# Design review: a minibinder against a Desulfobacterales antitoxin

Target, the antitoxin subunit of a Desulfobacterales toxin-antitoxin system: MSDLIKENFQKILQSLEMIKKRFETIKTPDDFVLSNEGITLLDSISMRLQVVGELLKKIDKHDNTFLNQYPSIEWQQIMRLRDIISHHYDSIDNEIVFDICTNHITKLETAIREILN

Starting design, a 79-residue minibinder: MSERDRRAIESFVSKASRLVNKGIAKGAFKDPHLRRRPIRLIRKKARRAAERVGPELHPLIRGVEEYFIRRIEEAARAR

Modelled complex:
């Protein structure tokens, strides 16, 4: 595994850890939009998710066969997180962000740790 | 009304009710900045529900949409 790929996966893990910490106080999708703190967390987490997608695009550009070795992860969907979260550049979709944080972050983190092991 | 139509309407009502009730309970809607996104979310969910059901149910969906938006606006003025 190249140093560039390893470095970018390590940056992705850092972003996932930030997302998990910021998500700790959010119990429902509505919490993202019913307070100024919730809105700040939604914007912050969404930015980190987009960075994760961009770092994956860098890995795929460097070696377009690497991610195919791990087909259990929907890498193309993660690389399109910006469009998924902000459908046609509308406001951020708090339901989609909540679902990603609740159901997908830990699986992605685990997969990347296995890749780096 | 089909089972698919019922599920679409129930999903819309459930999610809109949860959002509006929680916002009222927190006093969130007294802040104008906190009304805009919930209102946009209710309108978006109404459009999605309307796309999934027959046009004969569109007046029902519009009525539910207007009801929840009115509840937000009334909560904004509550003393």

The site combined a hydrophobic patch, target V33 and L34, with acidic surroundings. Binder L19, K22 and K26 in helix 1, A28 and F29 in the following loop, and L34 in helix 2 gathered around target L34, while binder R37 and L41 rested on target V33. Basic binder side chains formed salt bridges with target D30, D31, D43, D93 and E95. Below, residues belong to the binder unless marked as the target's.

All structures and outcomes came from computation, and none was measured experimentally. Each trial modified the working design, meaning the best one up to that point.

## Trial 1: K44I

K44I, in helix 2, left predicted binding unchanged. Lysine had formed a salt bridge with target D93, whereas isoleucine only grazed target H87 and S91, suggesting that the charge pair contributed little. The starting design stayed in place.

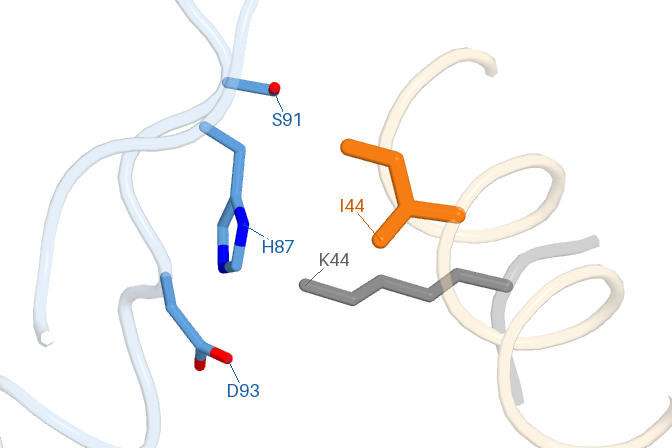
K44I, with the old side chain in gray, the new one in orange, and target H87, S91 and D93 in blue. Each close-up shows one of several predicted models, with close polar atoms joined by dashes; some don't hold up in repeat predictions, and the text doesn't count them.

## Trial 2: L19F and L41F

L19F and L41F together scored below the working design and were dropped. F19 kept target D30 and L34 and added target V33, but F41 left that valine for target N94 and E95. R18 also lost its salt bridge to target E95. The larger rings may have fitted the patch less well than leucine.

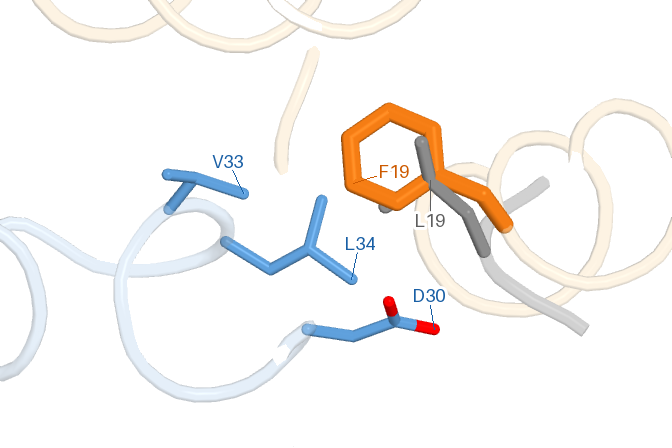
L19F beside target D30, V33 and L34.

## Trial 3: R37N and R40Q

R37N and R40Q, both in helix 2, were predicted to diminish binding and were not kept. R37 had lain against target V33 and paired with target D43, while R40 had only brushed the target. Neither shorter amide held a contact, making position 37 the likelier source of the loss.

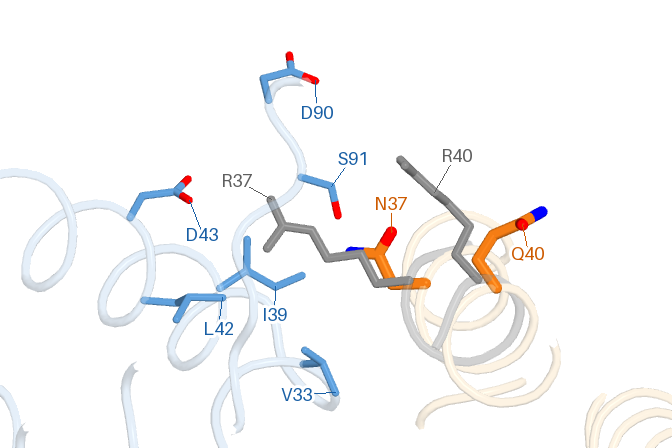
R37N and R40Q with target V33, D43, D90 and S91.

## Trial 4: L34V

The binder substitution L34V improved predicted binding and entered the working design. Valine met target L34, S35 and N36, just as leucine had. Elsewhere, binder D31 gained a hydrogen bond to target N36, and K22 switched its salt bridge from target D31 to target D30. The smaller side chain may have let the neighboring loop settle more favorably.

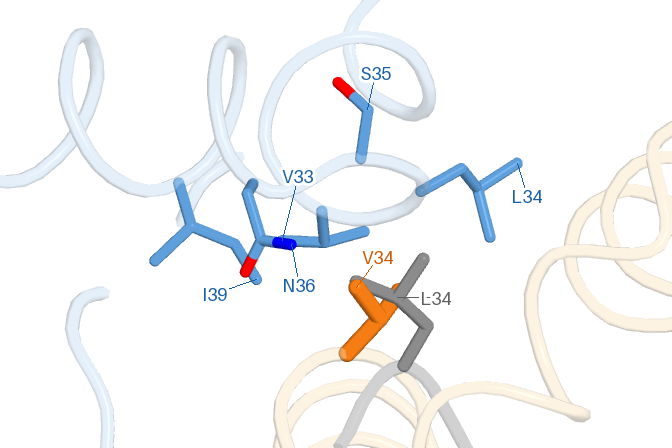
Binder L34V near target L34, S35 and N36.

## Trial 5: V34I and K45M

With V34I and K45M in helix 2, predicted binding was reduced, and both were discarded. Isoleucine retained valine's partners, but the D31 and K22 contacts gained in trial 4 disappeared, consistent with a preference for less bulk at position 34. Methionine lost lysine's marginal contact with target E95 and may also have contributed.

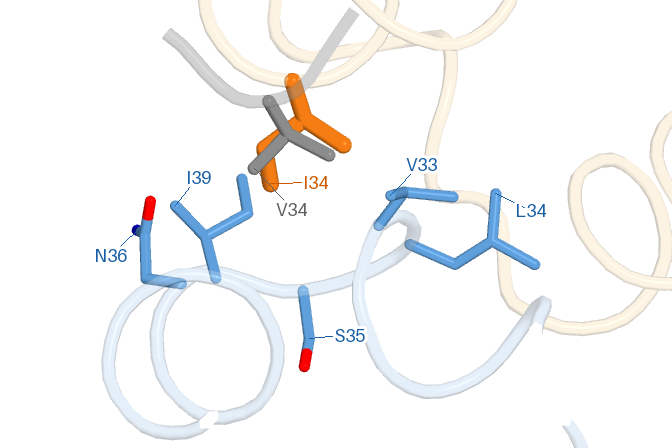
V34I near target L34, S35 and N36.

## Trial 6: G23Q and L41Y

G23Q in helix 1 and L41Y in helix 2 scored far below the working design, which was retained. G23 had just reached target L34, and L41 had rested on target V33. The variant could not be placed reliably on the target, so crowding by the larger side chains is only a possible explanation.

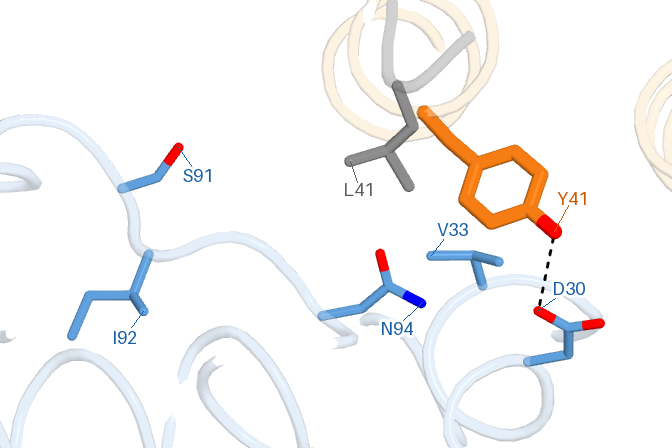
L41Y with target V33, I92 and N94.

## Trial 7: A28G and L41H

A28G and L41H were jointly predicted to be severely damaging and were rejected. The original residues had covered target L34 and V33, respectively, and no dependable binding arrangement emerged without them. Removing a loop methyl group and introducing a polar ring may have undermined both parts of the hydrophobic contact.

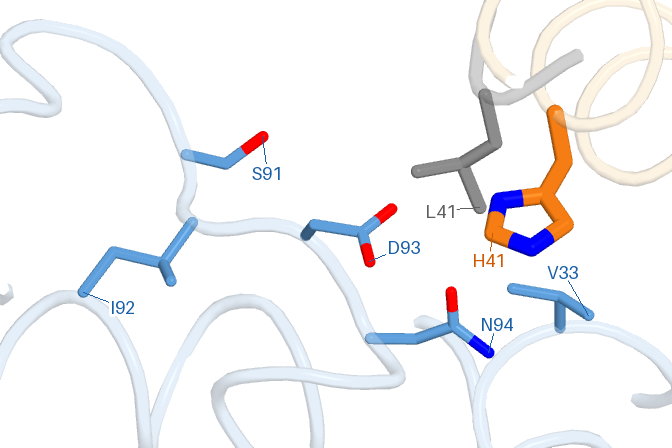
L41H with target V33, D93 and N94.

## Trial 8: L19N and D31N

L19N in helix 1 and D31N in the binder's loop sharply reduced predicted binding, and neither was adopted. Position 19 exchanged packing against target D30 and L34 for a hydrogen bond to target D30. N31 lost the aspartate's hydrogen bond to target N36. The new polar contact apparently could not compensate for these losses.

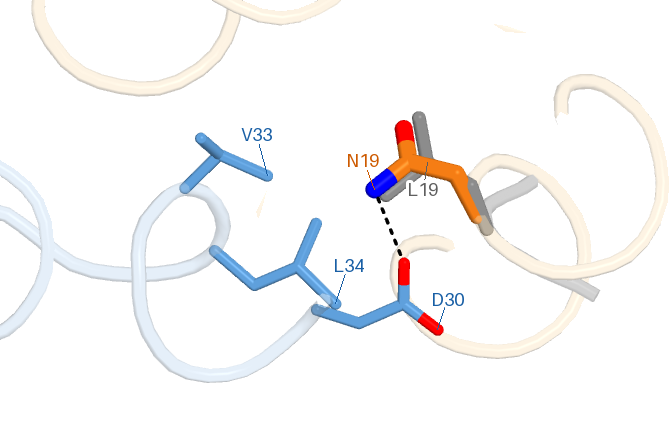
L19N beside target D30, V33 and L34.

## Trial 9: I69V

I69V, in helix 3, was predicted to be tolerated but was not carried forward. Neither side chain had a lasting contact with the target. K22 lost its hydrogen bond to target T28 at no evident cost, suggesting that this bond was dispensable.

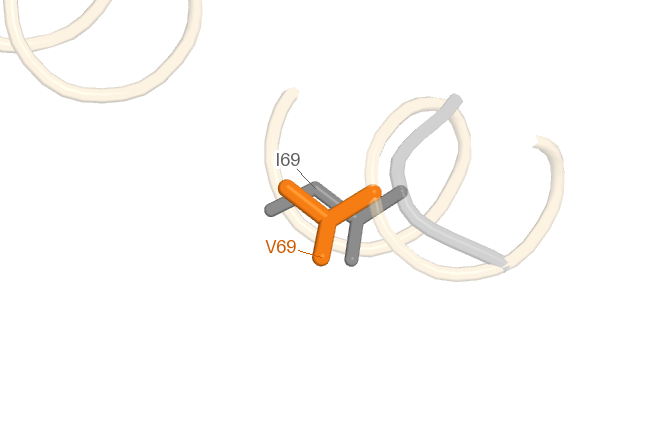
I69V, with no target residue close enough to be drawn.

## Trial 10: K22R and R37V

K22R and R37V were predicted to boost binding, and both joined the working design. R22 preserved the packing and salt bridge with target D30, though not the hydrogen bond to target T28. V37 gave up the salt bridge to target D43 but stayed against target V33 and I39. Alongside trial 3, this suggested that position 37 needed nonpolar contact more than charge, although neither substitution was tested alone.

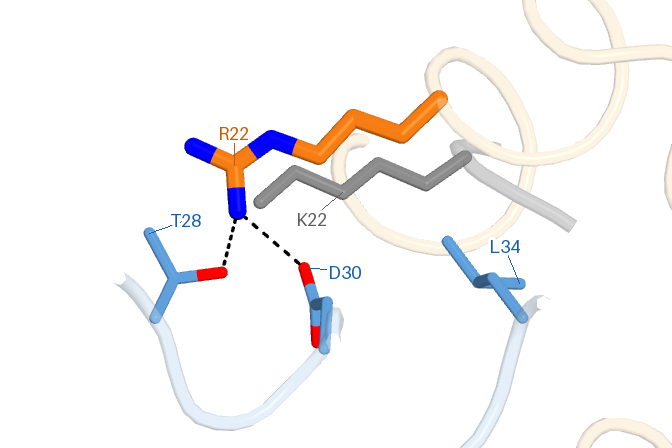
K22R with target T28, D30 and L34.

## Trial 11: P38N and E51D

The helix 2 pair P38N and E51D scored above the working design and was adopted. Proline had only skimmed the patch, whereas asparagine packed against target V33 and hydrogen-bonded to its backbone. L41 also regained contact with that valine. Position 51 had no stable target contact before or after, so N38 is the more plausible contributor, perhaps helped by removing proline from a helix.

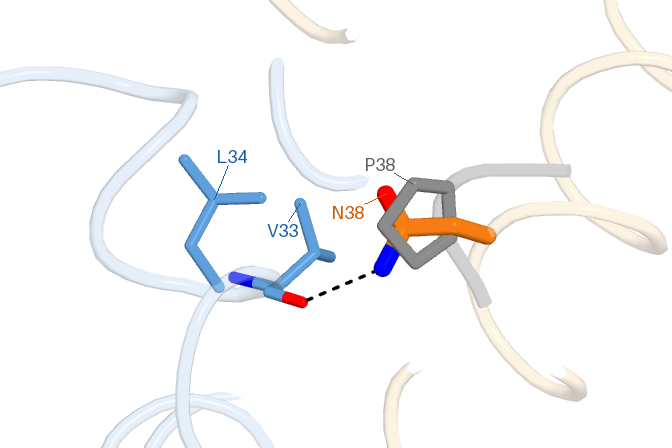
P38N beside target V33 and L34.

## Trial 12: A28Y and L41Y

Predicted binding was greatly reduced by A28Y with L41Y, and the pair was set aside. Y28 still touched target L34, but Y41 moved from target V33 to target N94, much as phenylalanine had. N38 lost its packing on target V33, and R22 let go of target D30. The added bulk seems to have disturbed the wider interface.

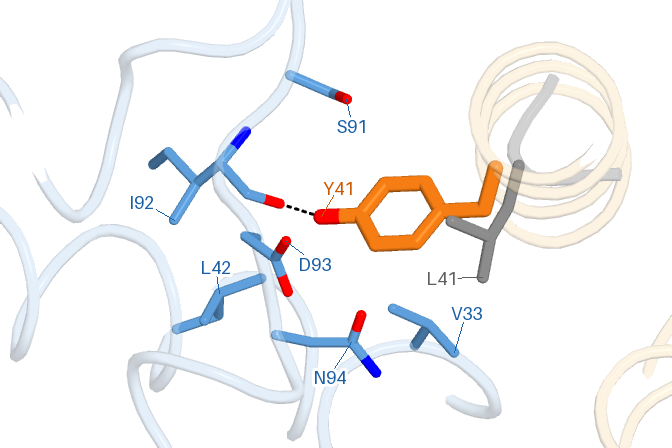
L41Y with target V33, L42 and N94.

## Trial 13: V37Y and Y67D

V37Y in helix 2 and Y67D in helix 3 scored level with the working design and were not retained. Y37 extended valine's contacts with target V33 and I39 to target L42, while position 67 stayed out of the interface. Both substitutions may have been neutral, or their effects may have canceled.

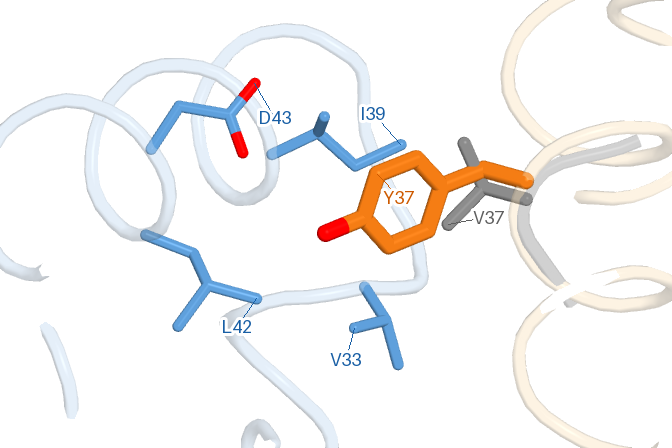
V37Y with target V33, I39 and L42.

## Trial 14: R22L and G23L

R22L and G23L, adjacent in helix 1, were predicted to diminish binding severely and were discarded. Both leucines reached target L34, but L19, A28 and F29 all lost it, and position 22 no longer formed a salt bridge with target D30. The new hydrophobic groups appear to have displaced the existing ones.

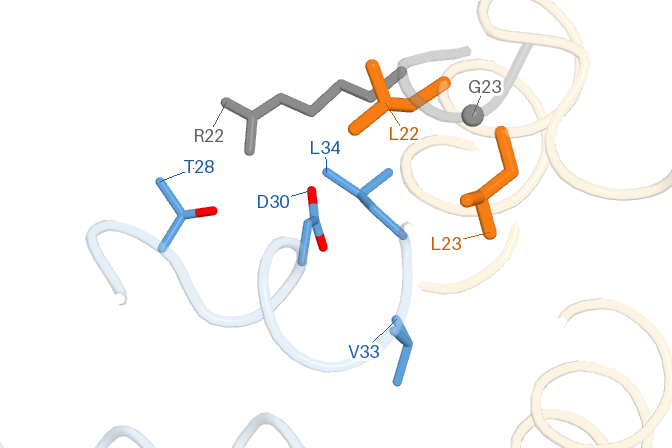
R22L and G23L near target D30, V33 and L34.

## Trial 15: V37Y and K44A

V37Y combined with K44A was predicted to be advantageous, and both were carried forward. Y37 covered target V33 and I39, as valine had. Alanine gave up lysine's hydrogen bonds to the backbone of target D90 and I92, while L19 gained target V33 and H33 formed a hydrogen bond to target N36. The contrast with trial 13 suggests that K44A helped, or that Y67D had masked a benefit of tyrosine.

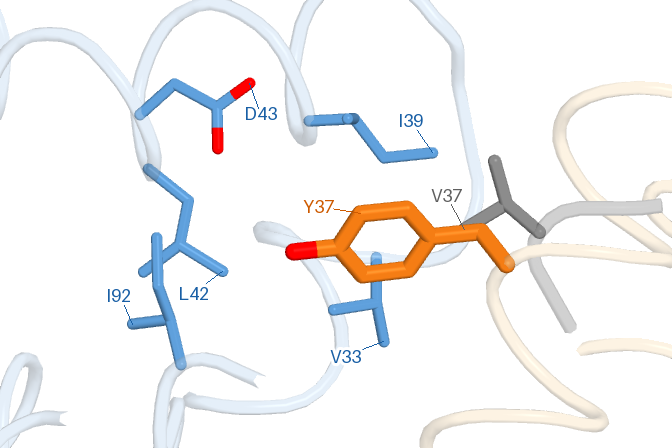
V37Y with target V33, I39 and I92.

## Trial 16: K15A and K45L

K15A in helix 1 and K45L in helix 2 reduced predicted binding, so both lysines stayed. Alanine lost the contact with target E95, and leucine traded a hydrogen bond to target N94 for packing against target I92. R18's salt bridge to target E95 also broke. This polar edge probably suited long, basic side chains better.

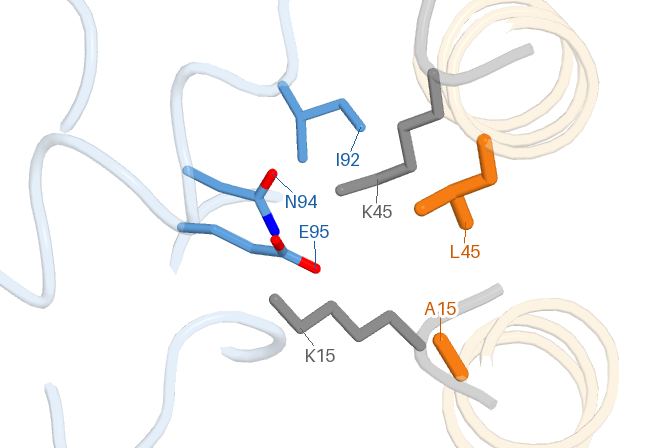
K15A and K45L with target I92, N94 and E95.

## Trial 17: G23L and N38V

G23L and N38V scored far below the working design and were rejected. L23 pressed against target D30 and L34, where glycine had made little contact, and R18 lost its salt bridges to target D30 and E95. Valine's side chain could not replace asparagine's hydrogen bond to target V33. Crowding, the missing bond or both could account for the result.

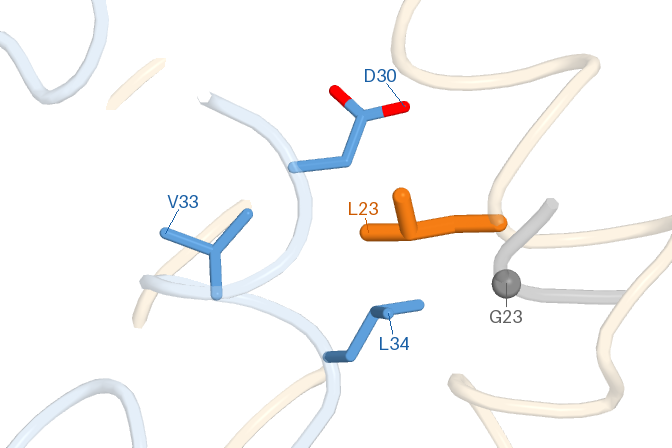
G23L beside target D30, V33 and L34.

## Trial 18: A28K

Predicted binding was unchanged by the loop substitution A28K, and alanine was kept. Both residues lay against target L34, presumably because lysine's aliphatic stem could stand in for the methyl group.

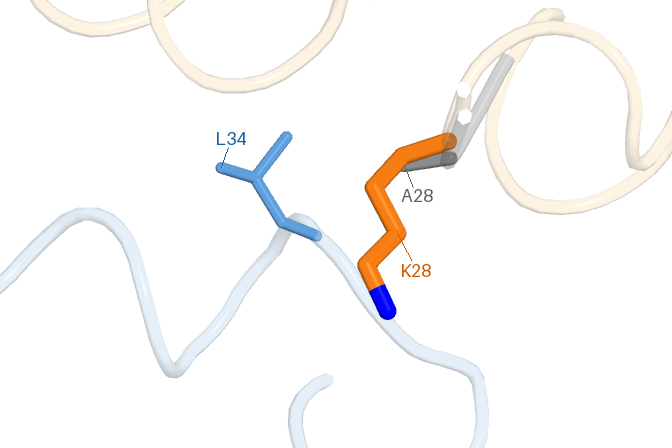
A28K beside target L34.

## The final design and what the target favors

The best design came from trial 15 and scored far above the start, with a confidently predicted interface. It carried K22R, L34V, R37Y, P38N, K44A and E51D.

Final sequence: MSERDRRAIESFVSKASRLVNRGIAKGAFKDPHVRRYNIRLIRAKARRAADRVGPELHPLIRGVEEYFIRRIEEAARAR

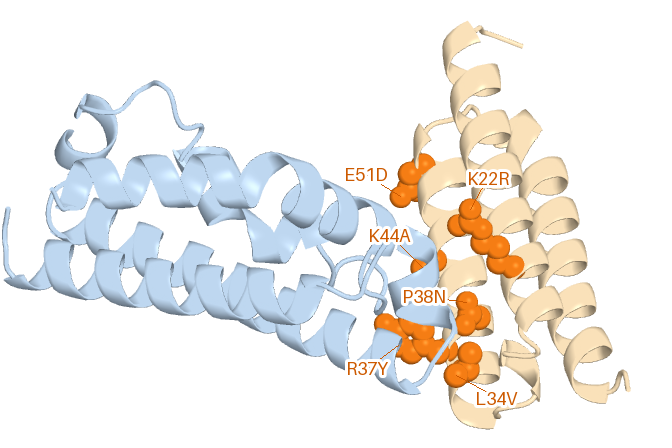
The final complex, with the target in pale blue, the binder in pale orange and side chains that differ from the start as orange spheres.

The predictions favored a closely fitted hydrophobic center over target V33, L34 and I39: leucines at 19 and 41, a compact valine at 34, valine or tyrosine at 37, and A28 and F29 in the loop. Around it, the best design used N38 to bond to the backbone of target V33, binder D31 and H33 to reach target N36, and R18 and R22 to pair with target D30. K15 and K45 met target E95 and N94, respectively. R47, R48 and D51 engaged target Y89, though their contribution was never isolated. Positions 37 and 44 did not need a positive charge.

The predictions argued against enlarging G23, placing a ring at 41, or giving up L19's packing, the positive charge at 22 or N38's hydrogen bond. Each of these cautions rests on paired substitutions. The most consistent evidence concerned positions 23 and 41, where every variant that replaced the glycine or the leucine scored below the working design.